Target, Halobacterial output domain-containing protein: MTDESERSSADEQDVTTEPVRAQYEWSSTAPSTAVIETVAIAVNRAPTTLEPLYESLDPDALDTLLRPTGSASSDVETVTVSFNFADWQVTVHSRGDVIVRANSDER

Starting minibinder, 86 residues: PNSLFNVAALKNPVEGLRLLLEVVIFYGRIRSREARREAARYARRIAEKFPGNPDLQEIYEKLKNAKSNEVFDEIRAIVERLLAAQ

This is the structural model for those sequences.
Amino acid sequence: MTDESERSSADEQDVTTEPVRAQYEWSSTAPSTAVIETVAIAVNRAPTTLEPLYESLDPDALDTLLRPTGSASSDVETVTVSFNFADWQVTVHSRGDVIVRANSDER
Amino acid sequence: PNSLFNVAALKNPVEGLRLLLEVVIFYGRIRSREARREAARYARRIAEKFPGNPDLQEIYEKLKNAKSNEVFDEIRAIVERLLAAQ
């Protein structure tokens, strides 16, 4: 007598929040492009189905902040930018790392 | 270096339009000056592969000369209309 309401709880997504990491060269790939590519990998979706990046941050500002422009590179400080992109938390490092993890709604 | 979009494998202008749609949707998710430059670069390569196609050439010129990210929406609409007419 343990029939269950067949209420198909549409929440079948088991949240396995393993971060996805990718490495880029900012001289070759813009950080904003790298974010979209890495998020697409993390969520296993075509990039064209993702939320627009420009709704989450200014992509020109991100690119300018992280992409060195031939300045004297002695003692270049490491820069890290973290932000929310839809349901994901994204971290971008000046040395080329992009890290994507499922966003925790319970901050 | 890899290419996000494979222009060399295109066989005809219709495939070129389909790839161009993917290009502008992808870079339209970004909307940066660099995204506009990259989309224009892909559009150039597609137009060069099919040089008798005036639609591909006009799309490239529009992306090349764009001063704002609204161009991504404009090109997407153009390409979708052209593909629907196939």
């Amino acid at each position: 007598m343990t029939d269950e309401s067949e209420r198909s709880s549409a929440d079948e997504q088991d949240v396995t929040t393993e971060p996805v990491r990718a490495q880029y060269e900012w001289s070759s790939t813009a950080p904003s492009t790298a974010v979209i590519e890495t998020v697409a990998i993390a969520v296993n979706r075509a990039p064209t189905t993702l939320e627009p990046l420009y709704e989450s941050l200014d992509p020109d500002a991100l690119d300018t902040l992280l992409r060195p422009t031939g300045s004297a590179s002695s003692d270049v400080e490491t820069v890290t930018v973290s932000f929310n992109f839809a349901d994901w938390q994204v971290t971008v490092h000046s040395r080329g790392d992009v890290i994507v993890r499922a966003n925790s709604d319970e901050r | 270096p890899n290419s996000l979009f494979n222009v060399a494998a295109l066989k005809n202008p219709v495939e070129g339009l389909r790839l161009l749609l993917e290009v502008v949707i992808f870079y339209g998710r970004i909307r940066s000056r660099e995204a506009r430059r990259e989309a224009a670069r892909y559009a150039r390569r597609i137009a060069e592969k099919f040089p008798g196609n005036p639609d591909l050439q006009e799309i490239y010129e529009k992306l090349k000369n764009a001063k704002s990210n609204e161009v991504f929406d404009e090109i997407r609409a153009i390409v979708e209309r052209l593909l629907a007419a196939q």

The site on the target combined a largely nonpolar surface (Ala30, Ile36, Pro47, Leu50, Pro52, Leu53, Tyr54 and Pro59) with small polar residues such as Ser32, Thr33 and Thr48, and charged ones such as Glu37, Asp60 and Arg67. All structures and binding effects were computed predictions, and experiments might show otherwise. Mutations were made in the binder, and each variant was compared with its parent sequence, the best design up to that point.

The first variant carried p.Ile30Thr in helix 1, where isoleucine packed against target Ser32, Thr33 and Ile36. For this binder, the mutation was predicted to hinder binding severely. No reliable complex emerged, possibly because the smaller, more polar threonine covered target Ile36 poorly.

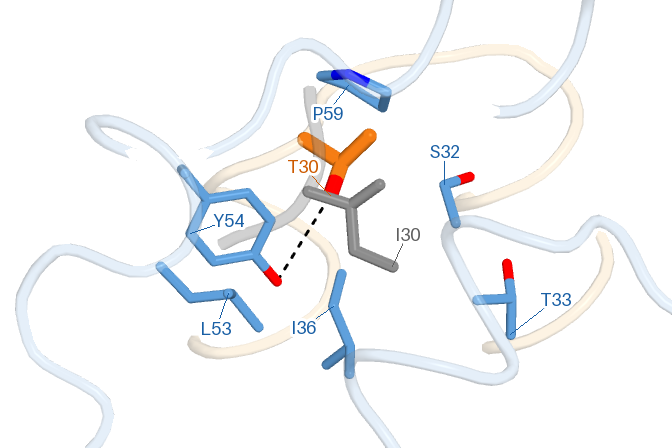
Binder p.Ile30Thr with target Ser32, Thr33 and Ile36, showing the old side chain in gray, the new one in orange and target residues in blue. Dashes in these pictures mark polar contacts in a single prediction; the description keeps to bonds found in a majority of the models.

The mutations p.Ile25Lys and p.Arg31Thr replaced a helix 1 residue resting on target Thr48 and a loop residue lying against target Tyr54. The pair was judged a large loss for predicted binding. The binder could not be placed with confidence, and either substitution may have removed useful packing.

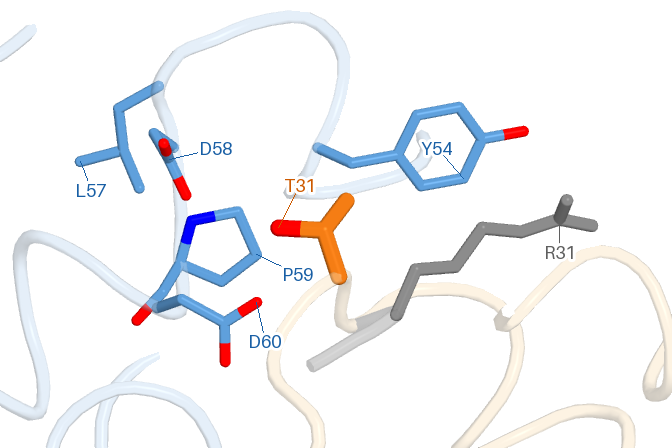
Binder p.Arg31Thr, overlaid on the parent pose, with target Tyr54, Pro59 and Asp60.

The mutation p.Asn2Pro altered an N-terminal loop residue that had no consistent target contact. The predicted affinity exceeded that of the parent sequence, and Pro2 was carried forward. Proline made no steady contact either, so contacts did not explain the gain, although it may have stiffened the loop.

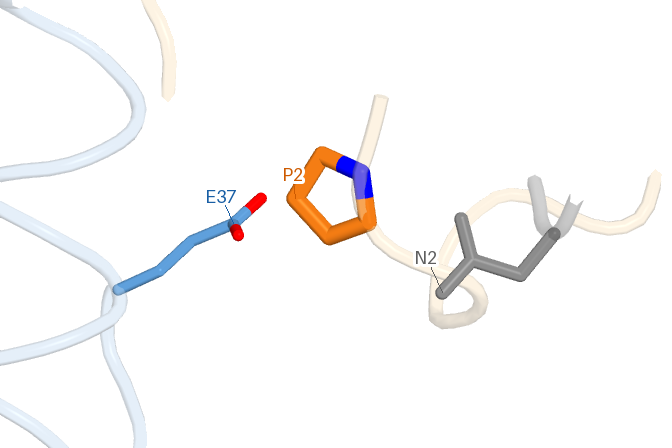
Binder p.Asn2Pro with target Glu37, the earlier binder overlaid on the new pose.

Next, p.Phe26Ile, p.Ile30Met and p.Ser32Asn were combined. In helix 1, binder Phe26 had touched target Thr33, Ile36, Pro47 and Thr48, and binder Ile30 had met target Thr33, Ile36 and Pro59; the binder's loop residue Ser32 also lay against that proline. Together, the mutations were predicted to hinder binding greatly. The binding mode was unresolved, perhaps because reshaping neighbouring side chains spoiled a close fit.

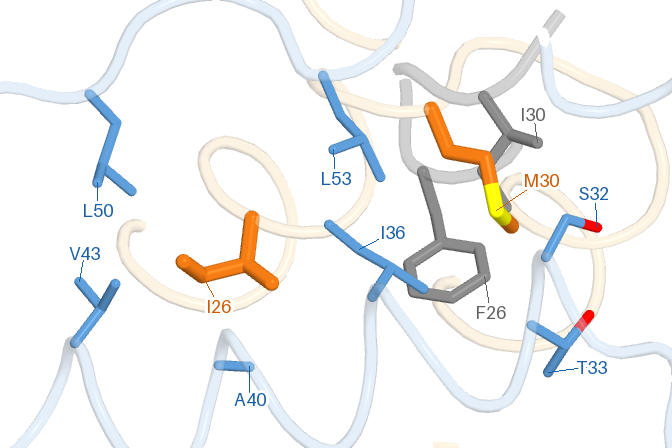
Binder p.Ile30Met and p.Phe26Ile with target Ser32, Thr33 and Ile36.

Another variant carried p.Pro2Leu, p.Tyr27Phe and p.Glu34Asp. In the binder, Pro2 had no steady partner, Tyr27 in helix 1 grazed target Thr33, and Glu34 in helix 2 touched target Ala30 and formed a salt bridge with target Arg67. The set amounted to a large loss for modelled binding. No dependable pose was found; the shorter aspartate might have reached the arginine less easily, but its effect was not isolated.

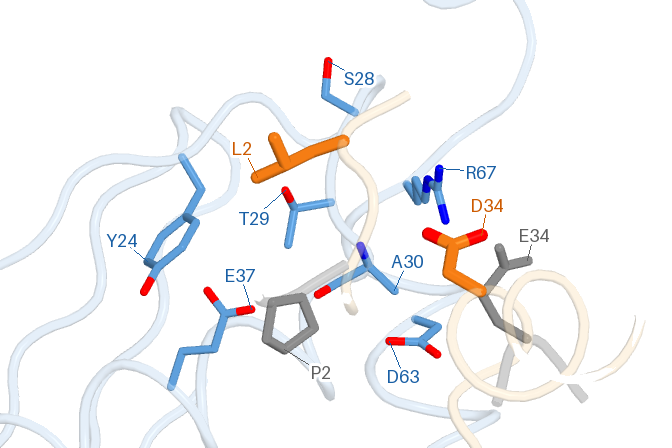
Binder p.Glu34Asp and p.Pro2Leu, overlaid on the parent pose, with target Ala30, Glu37 and Arg67.

The mutation p.Phe26Trp enlarged the ring that sat against target Thr33, Ile36, Pro47 and Thr48. The computed affinity trailed that of the parent sequence. The variant's placement was uncertain, and the bulkier indole may have fitted this surface less well.

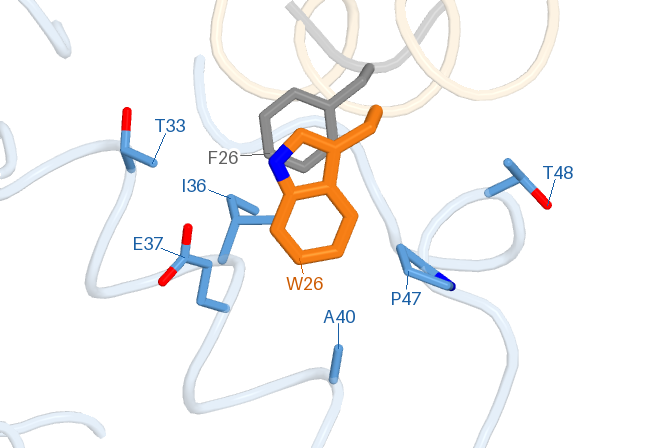
Binder p.Phe26Trp with target Thr33, Ile36, Pro47 and Thr48.

With p.Tyr27Gln, a flexible amide replaced a helix 1 aromatic residue that only brushed target Thr33. For this binder, the change was expected to impair binding severely. No reliable complex was obtained. So marginal a contact did not account for the result, and the ring may instead have supported the binder's own fold.

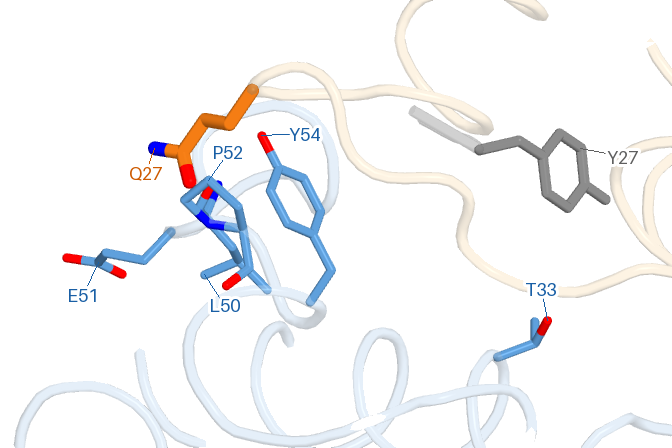
Binder p.Tyr27Gln, overlaid on the parent pose, with target Thr33, Pro52 and Tyr54.

The mutation p.Arg29Trp replaced a helix 1 arginine that hydrogen-bonded to the backbone of target Thr48 and Leu50, lay against target Pro52, and made main-chain hydrogen bonds with target Leu53 and Tyr54. It registered as a large loss for predicted binding. The pose was unresolved, and a broad, rigid ring may have kept the two backbones apart.

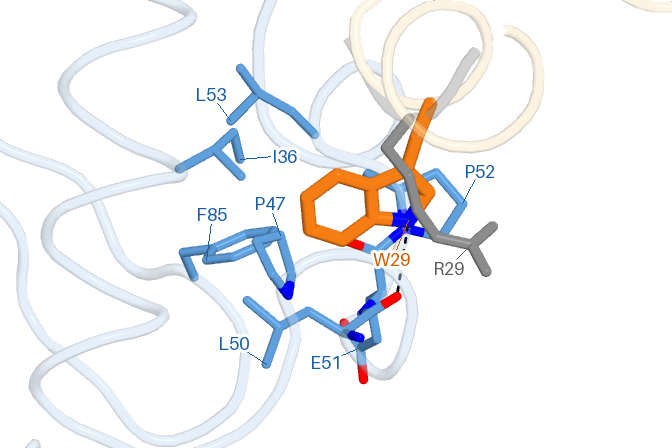
Binder p.Arg29Trp with target Ile36, Leu50, Pro52 and Leu53.

The combination of p.Pro2Arg, p.Phe26Asn and p.Arg29Phe changed the noncontacting proline, the ring over target Ile36 and Pro47, and the arginine beside target Pro52. Its predicted affinity fell far below that of the parent sequence. New contacts could not be assigned. Lost nonpolar packing at binder position 26 and aromatic bulk at position 29 were both plausible causes.

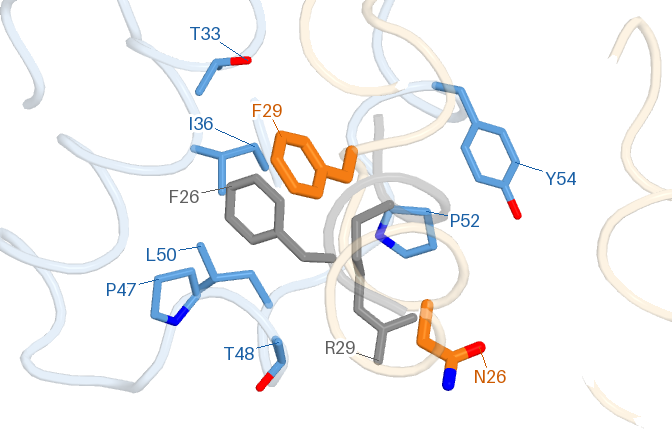
Binder p.Arg29Phe and p.Phe26Asn, overlaid on the parent pose, with target Ile36, Pro47 and Pro52.

The mutations p.Arg29Ile and p.Arg31His replaced the arginine bonded to the backbone of target Thr48 and Leu50 and the one resting on target Tyr54. For this binder, the pair was predicted to help binding greatly, and the variant became the parent sequence. Binder Ile29 gave up those bonds but packed against target Ile36 and Pro52 and kept the main-chain bond to target Leu53, while binder His31 stayed on the tyrosine. A compact aliphatic side chain probably suited this nonpolar patch, although neither mutation was tested alone.

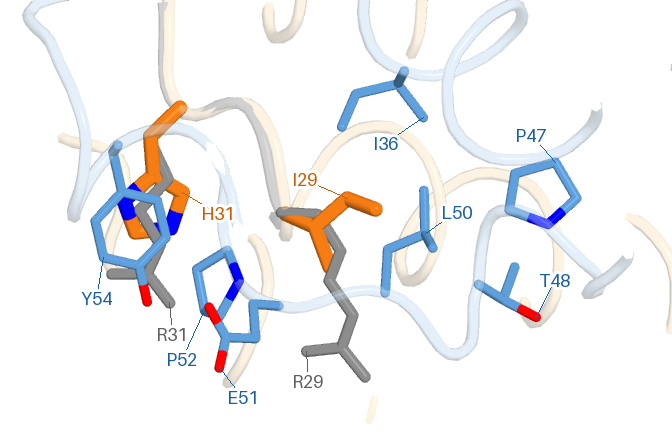
Binder p.Arg29Ile and p.Arg31His with target Ile36, Pro52 and Tyr54.

On this background, p.Glu34Tyr changed a helix 2 residue touching target Ala30, and p.Glu58Arg a helix 3 residue without a steady target partner. The pair was judged a loss for computed binding. Binder Tyr34 still met the alanine, but binder Ile30 lost contact with target Thr33. Removing negative charge near target Arg67 may have contributed, though this parent showed no salt bridge there.

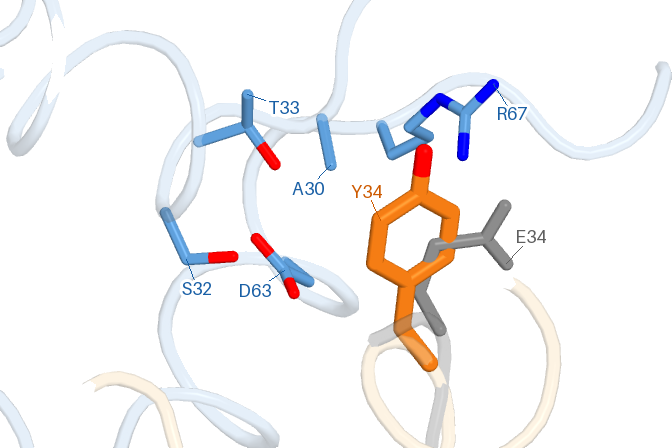
Binder p.Glu34Tyr with target Ala30, Thr33 and Arg67.

The mutation p.Arg33Ser shortened a helix 2 residue that engaged target Asp60 through a salt bridge, packing and a backbone hydrogen bond. The expected affinity trailed that of the parent sequence by a wide margin. No trustworthy pose remained, probably because serine lacked the charge and reach to pair with the aspartate.

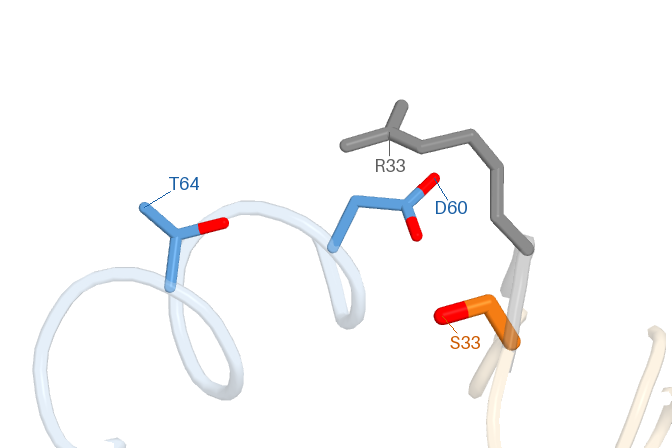
Binder p.Arg33Ser, overlaid on the parent pose, with target Asp60 and Thr64.

The mutations p.Glu22Gln, p.Ser32Tyr and p.Arg33His altered residues that respectively skimmed target Thr48 from helix 1, rested on target Pro59 and paired with target Asp60. Together they were predicted to hinder binding severely. The complex was poorly defined. A mostly neutral histidine would be unlikely to sustain the salt bridge, and tyrosine may have crowded the loop.

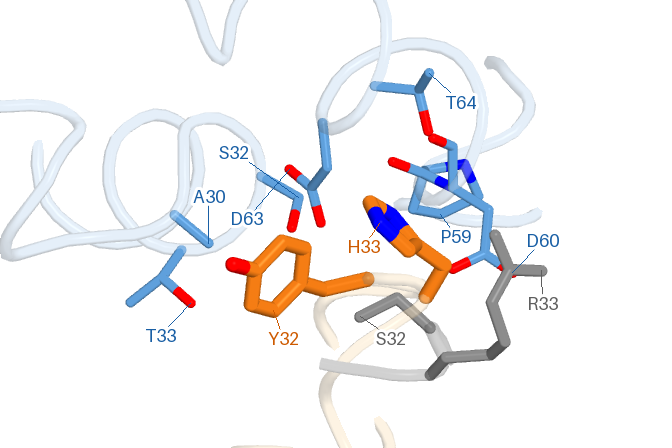
Binder p.Ser32Tyr and p.Arg33His, overlaid on the parent pose, with target Pro59 and Asp60.

The mutation p.Phe26Trp recurred in the parent carrying Ile29 and His31, where phenylalanine contacted target Thr33, Ile36, Glu37 and Pro47. Here it represented a large loss for modelled binding. Tryptophan lost the contact with target Thr33 while keeping the others, suggesting that the larger ring could not settle into the same position.

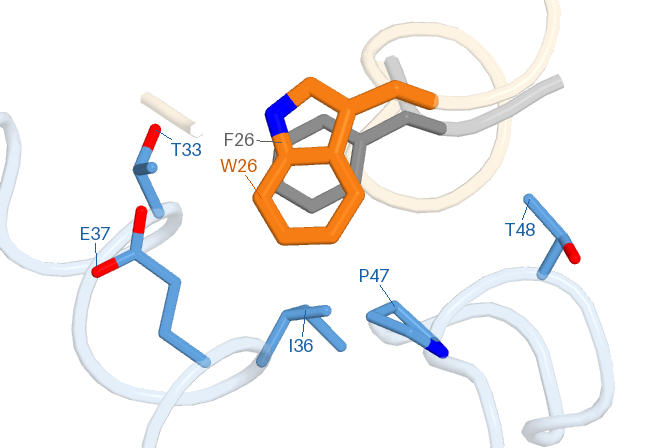
Binder p.Phe26Trp with target Thr33, Ile36, Glu37 and Pro47.

The reversion p.His31Arg, at the loop position against target Tyr54, was combined with p.Arg45Glu in helix 2 and p.Lys62Arg in helix 3, both at sites lacking steady target contact. The predicted affinity surpassed that of the parent sequence, and all three were retained. Binder Arg31 lay against the tyrosine, Glu45 and Arg62 remained without partners, and binder Leu4 regained a contact with target Glu37 seen in the starting design. Better packing or altered surface charge may have helped, but no single mutation could be credited.

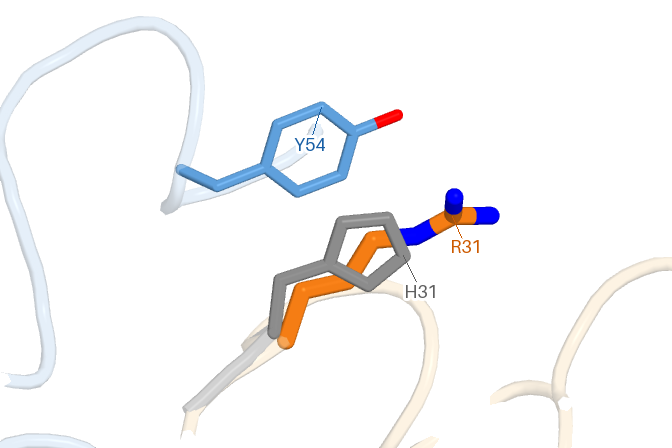
Binder p.His31Arg with target Tyr54.

The mutations p.Phe26Ile and p.Arg31Met replaced the ring on target Thr33, Ile36 and Pro47 and the arginine on target Tyr54. For this binder, the pair was predicted to weaken binding greatly. Binder Met31 kept the tyrosine contact, whereas binder Ile26 touched only target Pro47 and Thr48. Withdrawal from target Thr33 and Ile36 was a likely cause, though a cost from methionine could not be excluded.

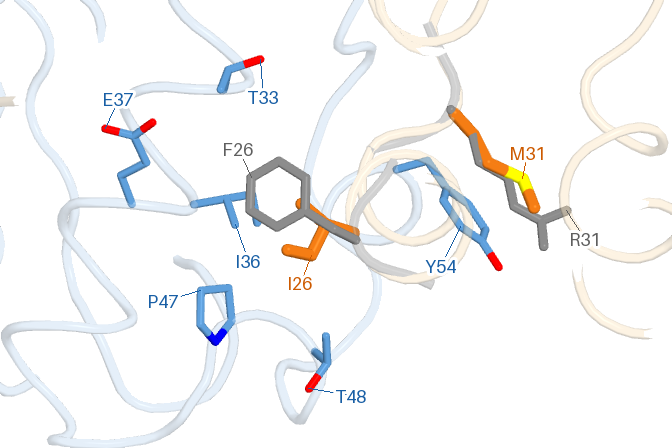
Binder p.Phe26Ile and p.Arg31Met with target Thr33, Ile36, Pro47, Thr48 and Tyr54.

The best design overall differed from the start by p.Asn2Pro, p.Arg29Ile, p.Arg45Glu and p.Lys62Arg. Its interface was modelled with confidence, and its predicted binding was far better than that of the starting design.

Final minibinder: PPSLFNVAALKNPVEGLRLLLEVVIFYGIIRSREARREAARYAREIAEKFPGNPDLQEIYERLKNAKSNEVFDEIRAIVERLLAAQ

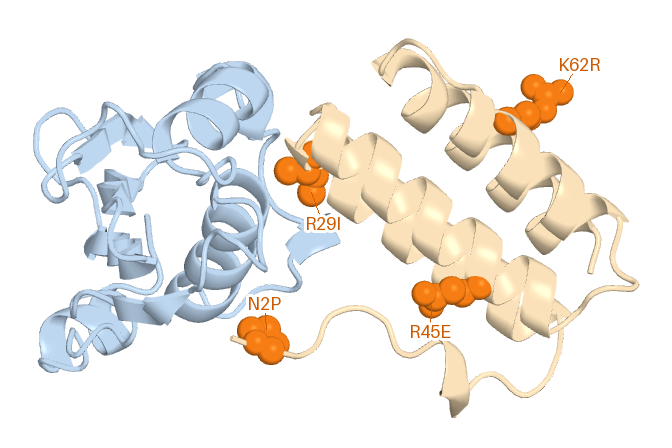
The final complex, with the target in pale blue, the binder in pale orange and side chains that differ from the start as orange spheres.

Overall, the predictions favored a closely fitted nonpolar group of binder Phe26, Ile29 and Ile30 around target Ile36, with the main chain of binder position 29 bonded to target Leu53 and Tyr54. They also favored a long, positively charged side chain at binder position 33, opposite target Asp60. Other contacts, tested only in combination, placed binder Ile25 on target Thr48, binder Arg31 on target Tyr54, the small binder Ser32 on target Pro59, and the acidic binder Glu34 beside target Arg67. Binder Pro2 and Tyr27 were preferred despite little or no target contact. In the binder, the predictions argued against tryptophan at position 26 or 29, threonine at 30, glutamine at 27 and loss of arginine at 33, and, less directly, against smaller side chains at 26 and phenylalanine at 29.